Side-chain changes in a nanobody against the At5g08430 SWIB/MDM2 domain

The target was the SWIB/MDM2 domain of At5g08430, an uncharacterized protein from Arabidopsis thaliana.

Target sequence: RFEFVGWGSRQLIEFLHSLGKDTSEMISRYDVSDTIAKYISKEGLLDPSNKKKVVCDKRLVLLFGTRTIFRMKVYDLLEKHYKE

The site was mostly helical, spanning target residues from Arg29 to Lys42 and from Arg71 to Asp76, with loop residues such as Leu46 and Lys52 alongside. The binder was a 124-residue nanobody (VHH).

Starting sequence: QVQLQESGGGLVQPGSSLRLSCAASGFSFGFFIMHWVRQAPGKGPEWVSSINGNGSTTNYATSVKGRFSISRDNPSKTLYLQMNSLRPEDSAVYYCAAEWGYEPSRDPDDYDYRGQGTQVTVSS

Here is the predicted structure of the unmutated complex.
């Protein structure tokens, strides 16, 4: 567990690092959002009976703290994880 | 809560230009893919153009490429479509739409939000 002194929450930095991203420099909000959207799509996390919902896997539960979210809220939920 | 309001349509002559605007509110505009879709009377919806969240990637239907230009201004939450060299076959109601995700769909049924539309009529 690394000491957090950067631009994002511990949860966000750990999530991105688990995907192999270099978090030593700030990643833009757009690029973080794009990474999360790609992850959700490629890992098949959209609910097949309602594709407007994300069924969070273990990694996303660590980040968002909940099992199910609406996909259109993902970007709003990420805002809580950025430092000023 | 979510609103998309198109404007800038009108009645013009062939060869004219129009600029459509779409004012967005109630969602995180800069992260959504934005689209223009048009629908002529008696026809199904036709995808026209897409632009990704930061504006770096644009796509156009073959029928409008070279004449139309999509752009967005994220600080003002506004989407634009510059339409040059208008033809009678461009006559339609033009809608803006928003799509969650990273890869634009050309199927309007995949979009999350849609506006009410603005009429463009090109009369010879």
């Amino acid at each position: 567990r690394f000491e957090f002194v950067g631009w994002g929450s511990r949860q966000l930095i750990e999530f991105l690092h688990s995907l192999g991203k270099d978090t030593s420099e700030m990643i833009s909000r757009y690029d973080v959002s794009d990474t999360i959207a790609k992850y959700i799509s490629k890992e098949g996390l959209l609910d097949p009976s309602n594709k407007k919902k994300v069924v969070c896997d273990k990694r996303l539960v660590l980040l968002f703290g909940t099992r199910t979210i609406f996909r259109m809220k993902v970007y709003d939920l990420l805002e809580k994880h950025y430092k000023e | 809560q979510v609103q998309l309001q198109e404007s800038g349509g009108g009645l013009v002559q062939p060869g004219s230009s129009l600029r459509l605007s779409c004012a967005a509110s109630g969602f995180s505009f800069g992260f959504f893919i934005m689209h223009w879709v048009r629908q002529a009377p008696g026809k199904g919806p036709e995808w026209v153009s897409s632009i990704n969240g930061n504006g770096s990637t644009t796509n156009y239907a073959t029928s409008v490429k070279g004449r139309f230009s999509i752009s967005r201004d994220n600080p003002s939450k506004t989407l634009y479509l510059q339409m040059n060299s208008l033809r009678p076959e461009d006559s339609a109601v033009y809608y803006c739409a928003a799509e969650w995700g990273y890869e634009p769909s050309r199927d309007p049924d995949d979009y999350d939000y849609r506006g009410q539309g603005t009429q463009v009529t090109v009369s010879s």

Numbering is sequential along each chain and follows no antibody scheme. All structures and binding outcomes here were computed, with no experimental measurements behind them. Each variant was made from, and compared with, the best design so far, called the incumbent.

1. Consider Gly30Trp in CDR1, which probably worsened predicted binding. Like the glycine, the tryptophan only grazed target Tyr30, so its bulk added little. Elsewhere, binder Glu99 gained a salt bridge to target Arg71, but binder Phe31 and Phe32 came off target Tyr75, which may have outweighed it.

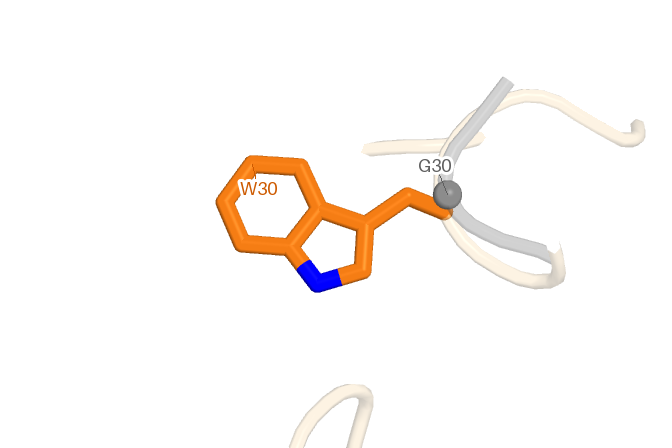
Gly30Trp, with no target residue near enough to draw; close-ups show old side chains in gray, new ones in orange and target residues in blue. Throughout, dashed lines are the polar contacts of just the one model drawn; some don't hold up in repeat predictions, and the text doesn't count them.

2. The predicted affinity with Asn54Gly in CDR2 trailed the incumbent's. The asparagine had rested against target Tyr30, whereas the glycine hydrogen-bonded through its backbone to target Asp34 in a shifted pose. Binder Phe31 also left that tyrosine, suggesting that a side chain at position 54 helped hold the original arrangement.

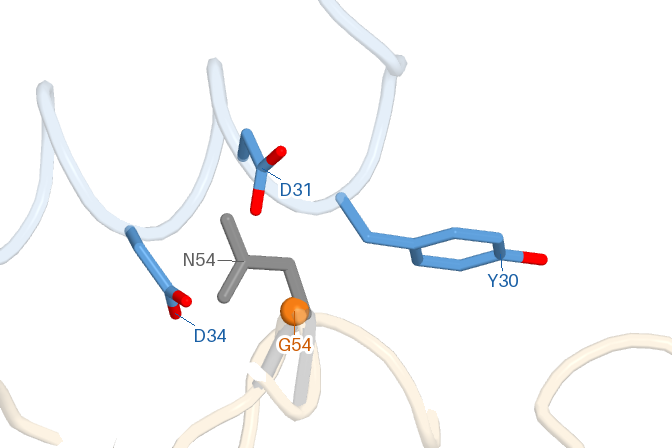
Asn54Gly with target Tyr30, Asp31 and Asp34, the old binder laid onto the new pose.

3. Asp110Gln was introduced in CDR3, and modelled binding declined. The aspartate had formed a salt bridge with target Lys51, while the neutral glutamine found no lasting partner and the pose moved. Losing the charge pair was a plausible cause.

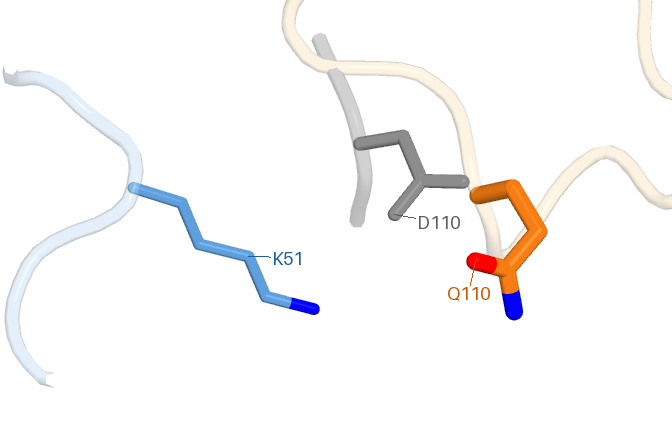
Asp110Gln with target Lys51.

4. The binder with Gly101Ala in CDR3 roughly matched the incumbent in predicted binding. Glycine had brushed target Ala37 and Tyr75, and alanine lay just as lightly against target Ala37 and Arg71. There seemed to be room for a methyl group but little reward, and it was not kept.

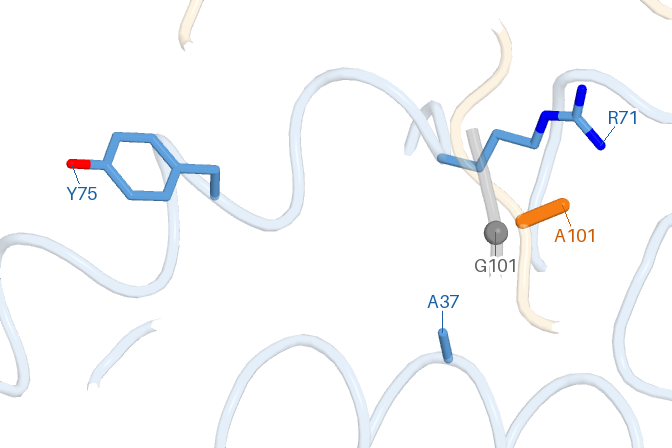
Gly101Ala with target Ala37, Arg71 and Tyr75.

5. Take Ser28Thr in CDR1, which left computed binding about where it was. The serine's hydrogen bond to target Asp76 gave way to packing between the threonine, with its extra methyl, and target Tyr75. The trade appeared even, and serine stayed.

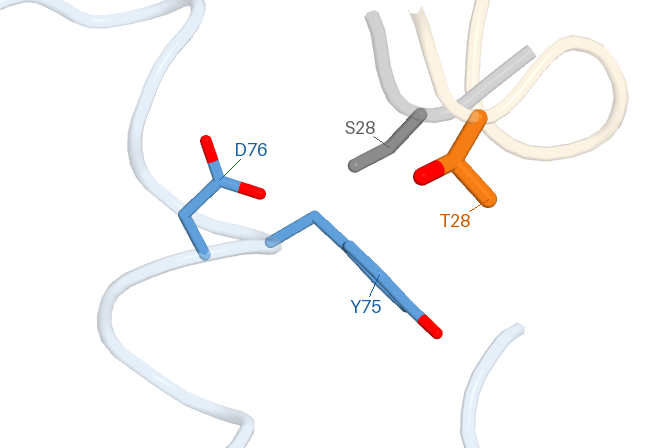
Ser28Thr with target Tyr75 and Asp76.

6. The affinity predicted for Gly53Asp in CDR2 fell far below the incumbent's. The glycine had sat at the edge of target Tyr30, and with aspartate the binder could not be placed reliably. Crowding, backbone strain or repulsion from nearby target Asp34 were all possible, but no dependable contacts remained to distinguish them.

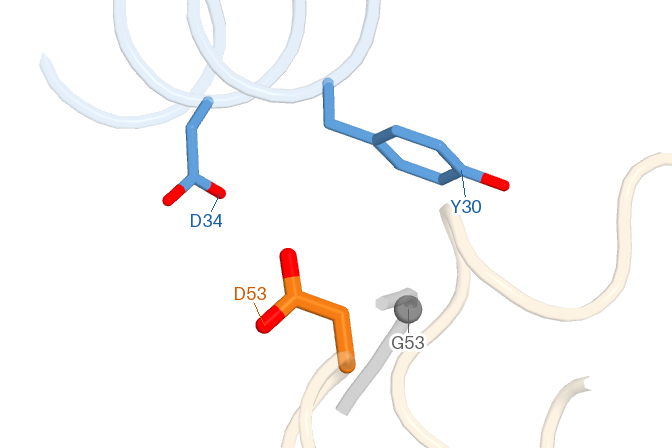
Gly53Asp with target Tyr30 and Asp34.

7. Tyr102Ile was made in CDR3, and the result was a drop in predicted binding. The tyrosine had lain against target Lys38 and Ser41, while isoleucine met target Ala37 and Lys38. Binder Trp100 also lost touch with target Leu46. The shorter, branched side chain presumably covered this helix less well than the ring.

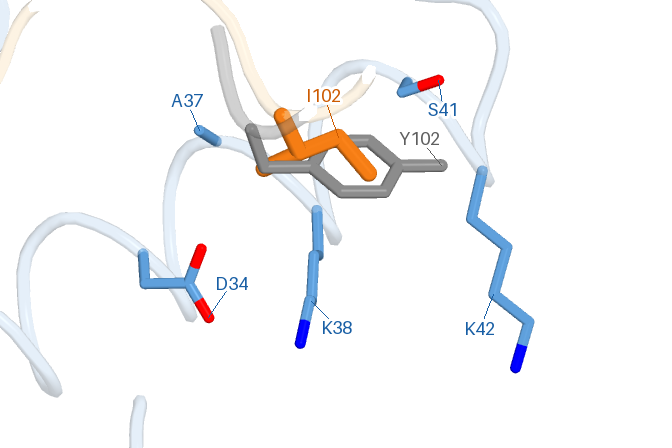
Tyr102Ile with target Asp34, Ala37, Lys38, Ser41 and Lys42.

8. The binder carrying Trp100Glu in CDR3 was predicted to underperform the incumbent by a wide margin. The tryptophan had nestled among target Ala37, Ile40, Leu46, Arg71 and Tyr75, hydrogen-bonding to that arginine's backbone. Glutamate gave no trustworthy pose, probably because it could neither fill this largely nonpolar pocket nor donate the bond.

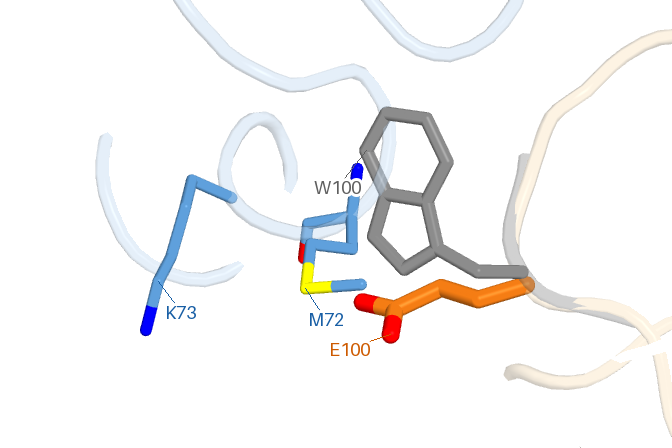
Trp100Glu with target Met72 and Lys73, the old binder laid onto the new pose.

9. Consider Tyr111Leu in CDR3, which weakened modelled binding. The tyrosine had made no persistent target contact, and the leucine gained a backbone hydrogen bond to target Lys52. However, binder Ser28, Phe31 and Phe32 lost contacts with target Asp76, Ser33 and Tyr75, respectively. The tyrosine may have supported the binder's own loop arrangement.

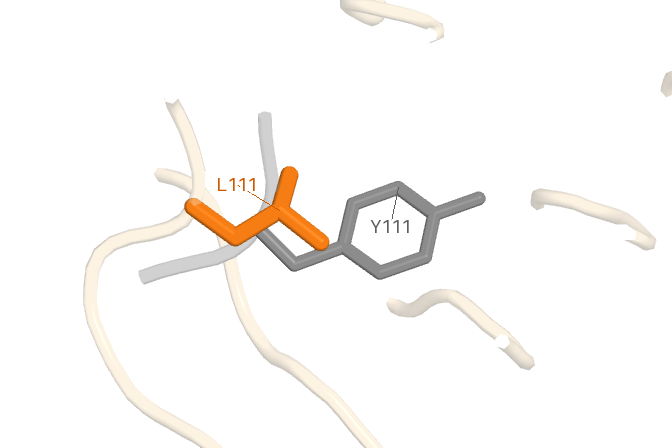
Tyr111Leu, with no target residue near enough to draw.

10. The computed affinity with Trp100Met in CDR3 lagged far behind the incumbent's. The tryptophan's packing and its hydrogen bond to target Arg71 gave way to an uncertain pose. Since methionine is nonpolar, hydrophobicity alone seemed insufficient, pointing to a need for the indole's breadth, rigidity or NH group.

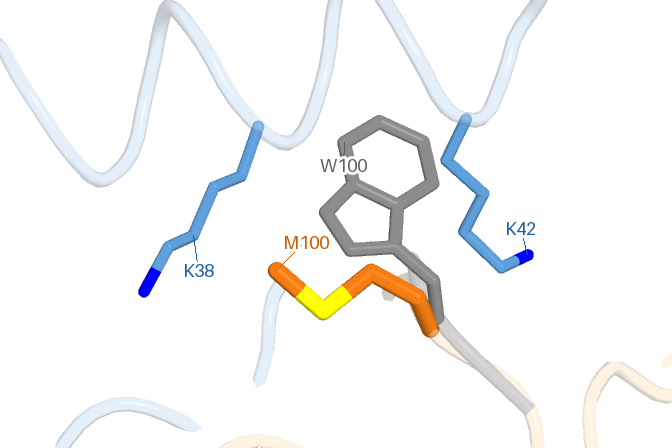
Trp100Met with target Lys38 and Lys42, the old binder laid onto the new pose.

11. Tyr113Gly was introduced at the end of CDR3, and predicted binding improved, making this variant the incumbent. The tyrosine had only skimmed target Met72, and glycine made no stable contact, but binder Asp110 gained a backbone hydrogen bond to target Arg71. Removing the ring, or freeing the backbone, may have let the loop settle better.

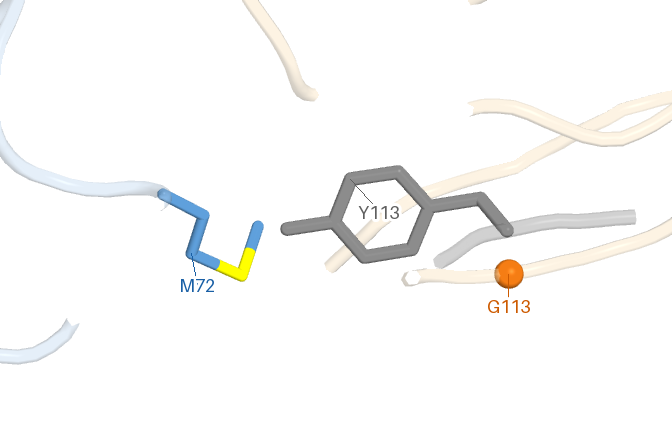
Tyr113Gly with target Met72.

12. The binder with Phe32Leu in CDR1 was predicted to outbind the incumbent slightly. In the incumbent, the phenylalanine had leaned on target Met72 alone. Leucine reached target Tyr75 as well, and binder Phe31 added a backbone hydrogen bond to that tyrosine. The smaller side chain perhaps fitted more neatly, and it was carried forward with Tyr113Gly.

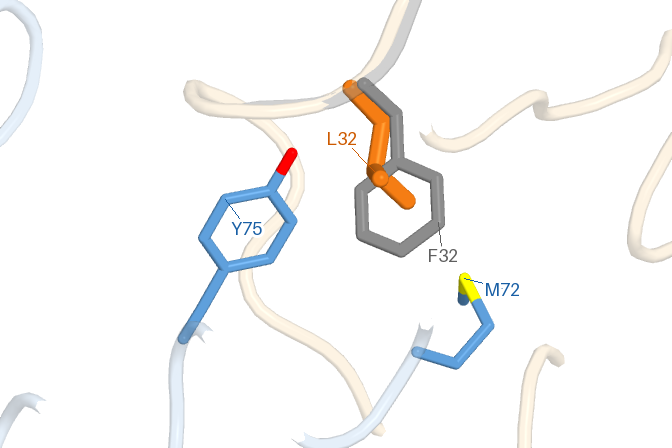
Phe32Leu with target Met72 and Tyr75.

13. Take Asp110Thr in CDR3, which sharply worsened predicted binding. Threonine preserved the backbone hydrogen bond to target Arg71 but lost the salt bridge to target Lys51, and binder Leu32 slipped off target Tyr75. Together with the glutamine result, this suggested that the negative charge mattered here.

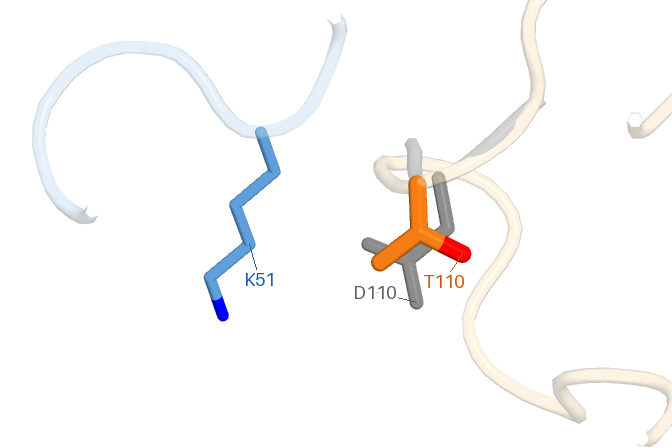
Asp110Thr with target Lys51.

14. The expected affinity with Phe31Ile in CDR1 fell short of the incumbent's. Isoleucine still touched target Tyr30, Ser33 and Tyr75, but lacked the phenylalanine's packing against target Arg29 and its backbone hydrogen bond to target Tyr75. Binder Leu32 and Asn54 lost packing too. The broad ring apparently spanned this patch better.

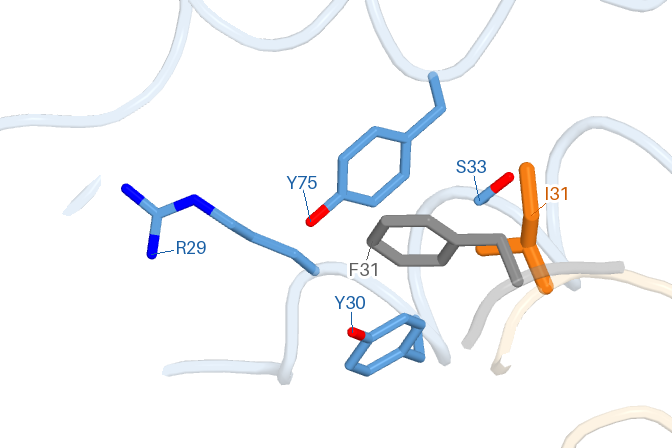
Phe31Ile with target Arg29, Tyr30, Ser33 and Tyr75.

15. Asp112Glu was made in CDR3, and computed binding strengthened, so it joined the incumbent. Glutamate kept the salt bridge to target Arg71 and the packing against target Met72, while leaving target Lys52. Binder Phe27 now met target Met72, binder Asn52 hydrogen-bonded to target Tyr30, and binder Tyr102 moved from target Asp34 and Ala37 to Ser41. The extra methylene may have preserved the charge pair while letting the loops reseat.

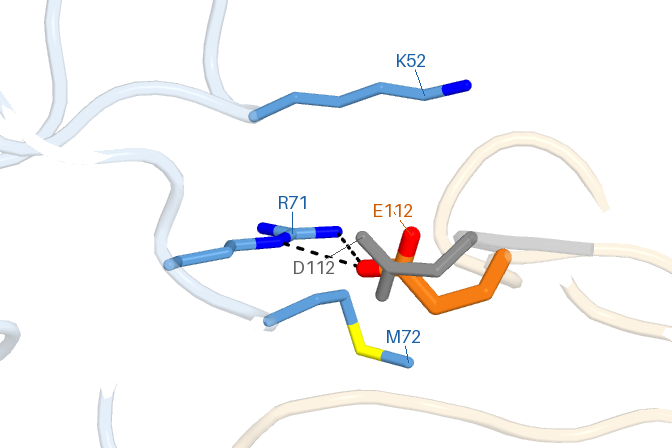
Asp112Glu with target Lys52, Arg71 and Met72.

16. The binder with Asn54Ile in CDR2 came out about level with the incumbent in predicted binding and was not adopted. Either side chain rested on target Tyr30. Binder Asn52 lost its hydrogen bond to that tyrosine, while binder Asp110 regained a salt bridge to target Lys51 that had lapsed in the incumbent. Given the glycine result, packing seemed more important than polarity here.

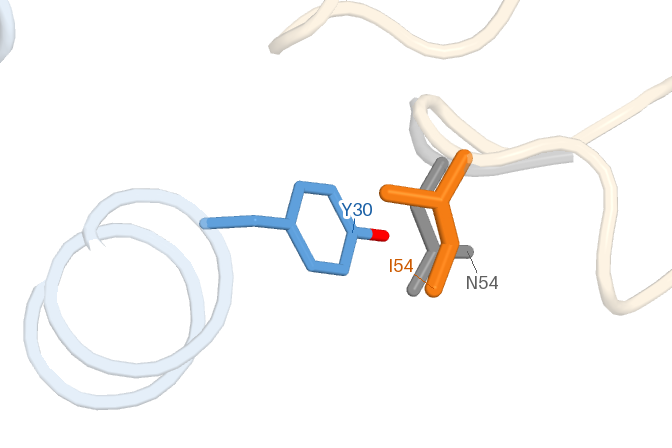
Asn54Ile with target Tyr30.

17. Consider Trp100Ala in CDR3, which greatly reduced predicted binding. The incumbent's tryptophan had by then added packing against target Met72 and a hydrogen bond to target Tyr75. Alanine touched only target Arg71 and Met72, without the hydrogen bonds, and presumably left most of the pocket empty.

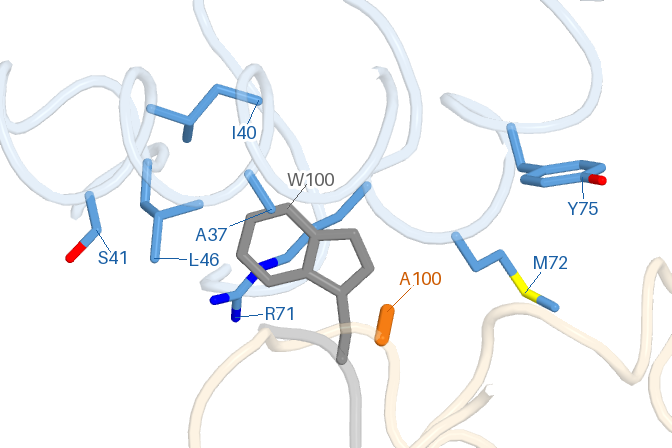
Trp100Ala with target Ala37, Ile40, Ser41, Leu46, Arg71, Met72 and Tyr75.

The best design combined Phe32Leu, Asp112Glu and Tyr113Gly. It was predicted to bind far better than the starting nanobody, with a confidently modelled interface.

Final sequence: QVQLQESGGGLVQPGSSLRLSCAASGFSFGFLIMHWVRQAPGKGPEWVSSINGNGSTTNYATSVKGRFSISRDNPSKTLYLQMNSLRPEDSAVYYCAAEWGYEPSRDPDDYEGRGQGTQVTVSS

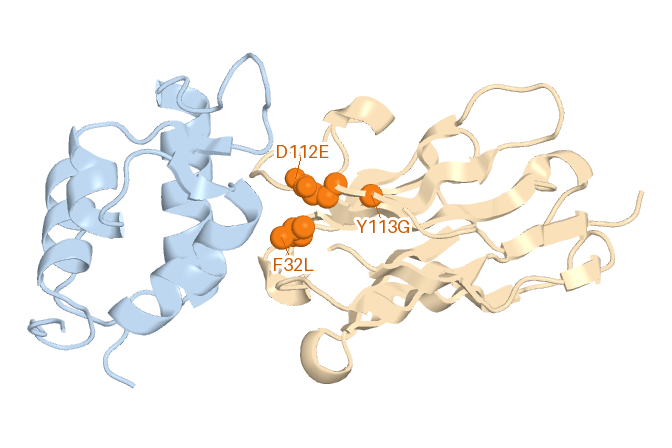
The whole final complex, with the target pale blue, the binder pale orange and side chains that differ from the start as orange spheres.

Above all, the predictions favored tryptophan at binder position 100, filling the space between target Ala37, Ile40, Leu46, Arg71 and Tyr75 while supplying hydrogen bonding. Around it, they preferred aromatic rings to isoleucine at binder positions 31 and 102, and slightly preferred leucine to phenylalanine at 32, against target Met72 and Tyr75. Binder position 54 seemed to need a side chain able to lie on target Tyr30, whether polar or not.

They also favored acidic residues in CDR3: glutamate at binder position 112, paired with target Arg71, and aspartate at 110, although its salt bridge to target Lys51 was absent from the final model. Glycine was preferred at binder positions 53 and 113. The changes to avoid, on these predictions, were shrinking or charging binder Trp100, neutralizing Asp110, putting aspartate at 53, stripping the side chain from 54, swapping Tyr111 for leucine and probably adding tryptophan at 30.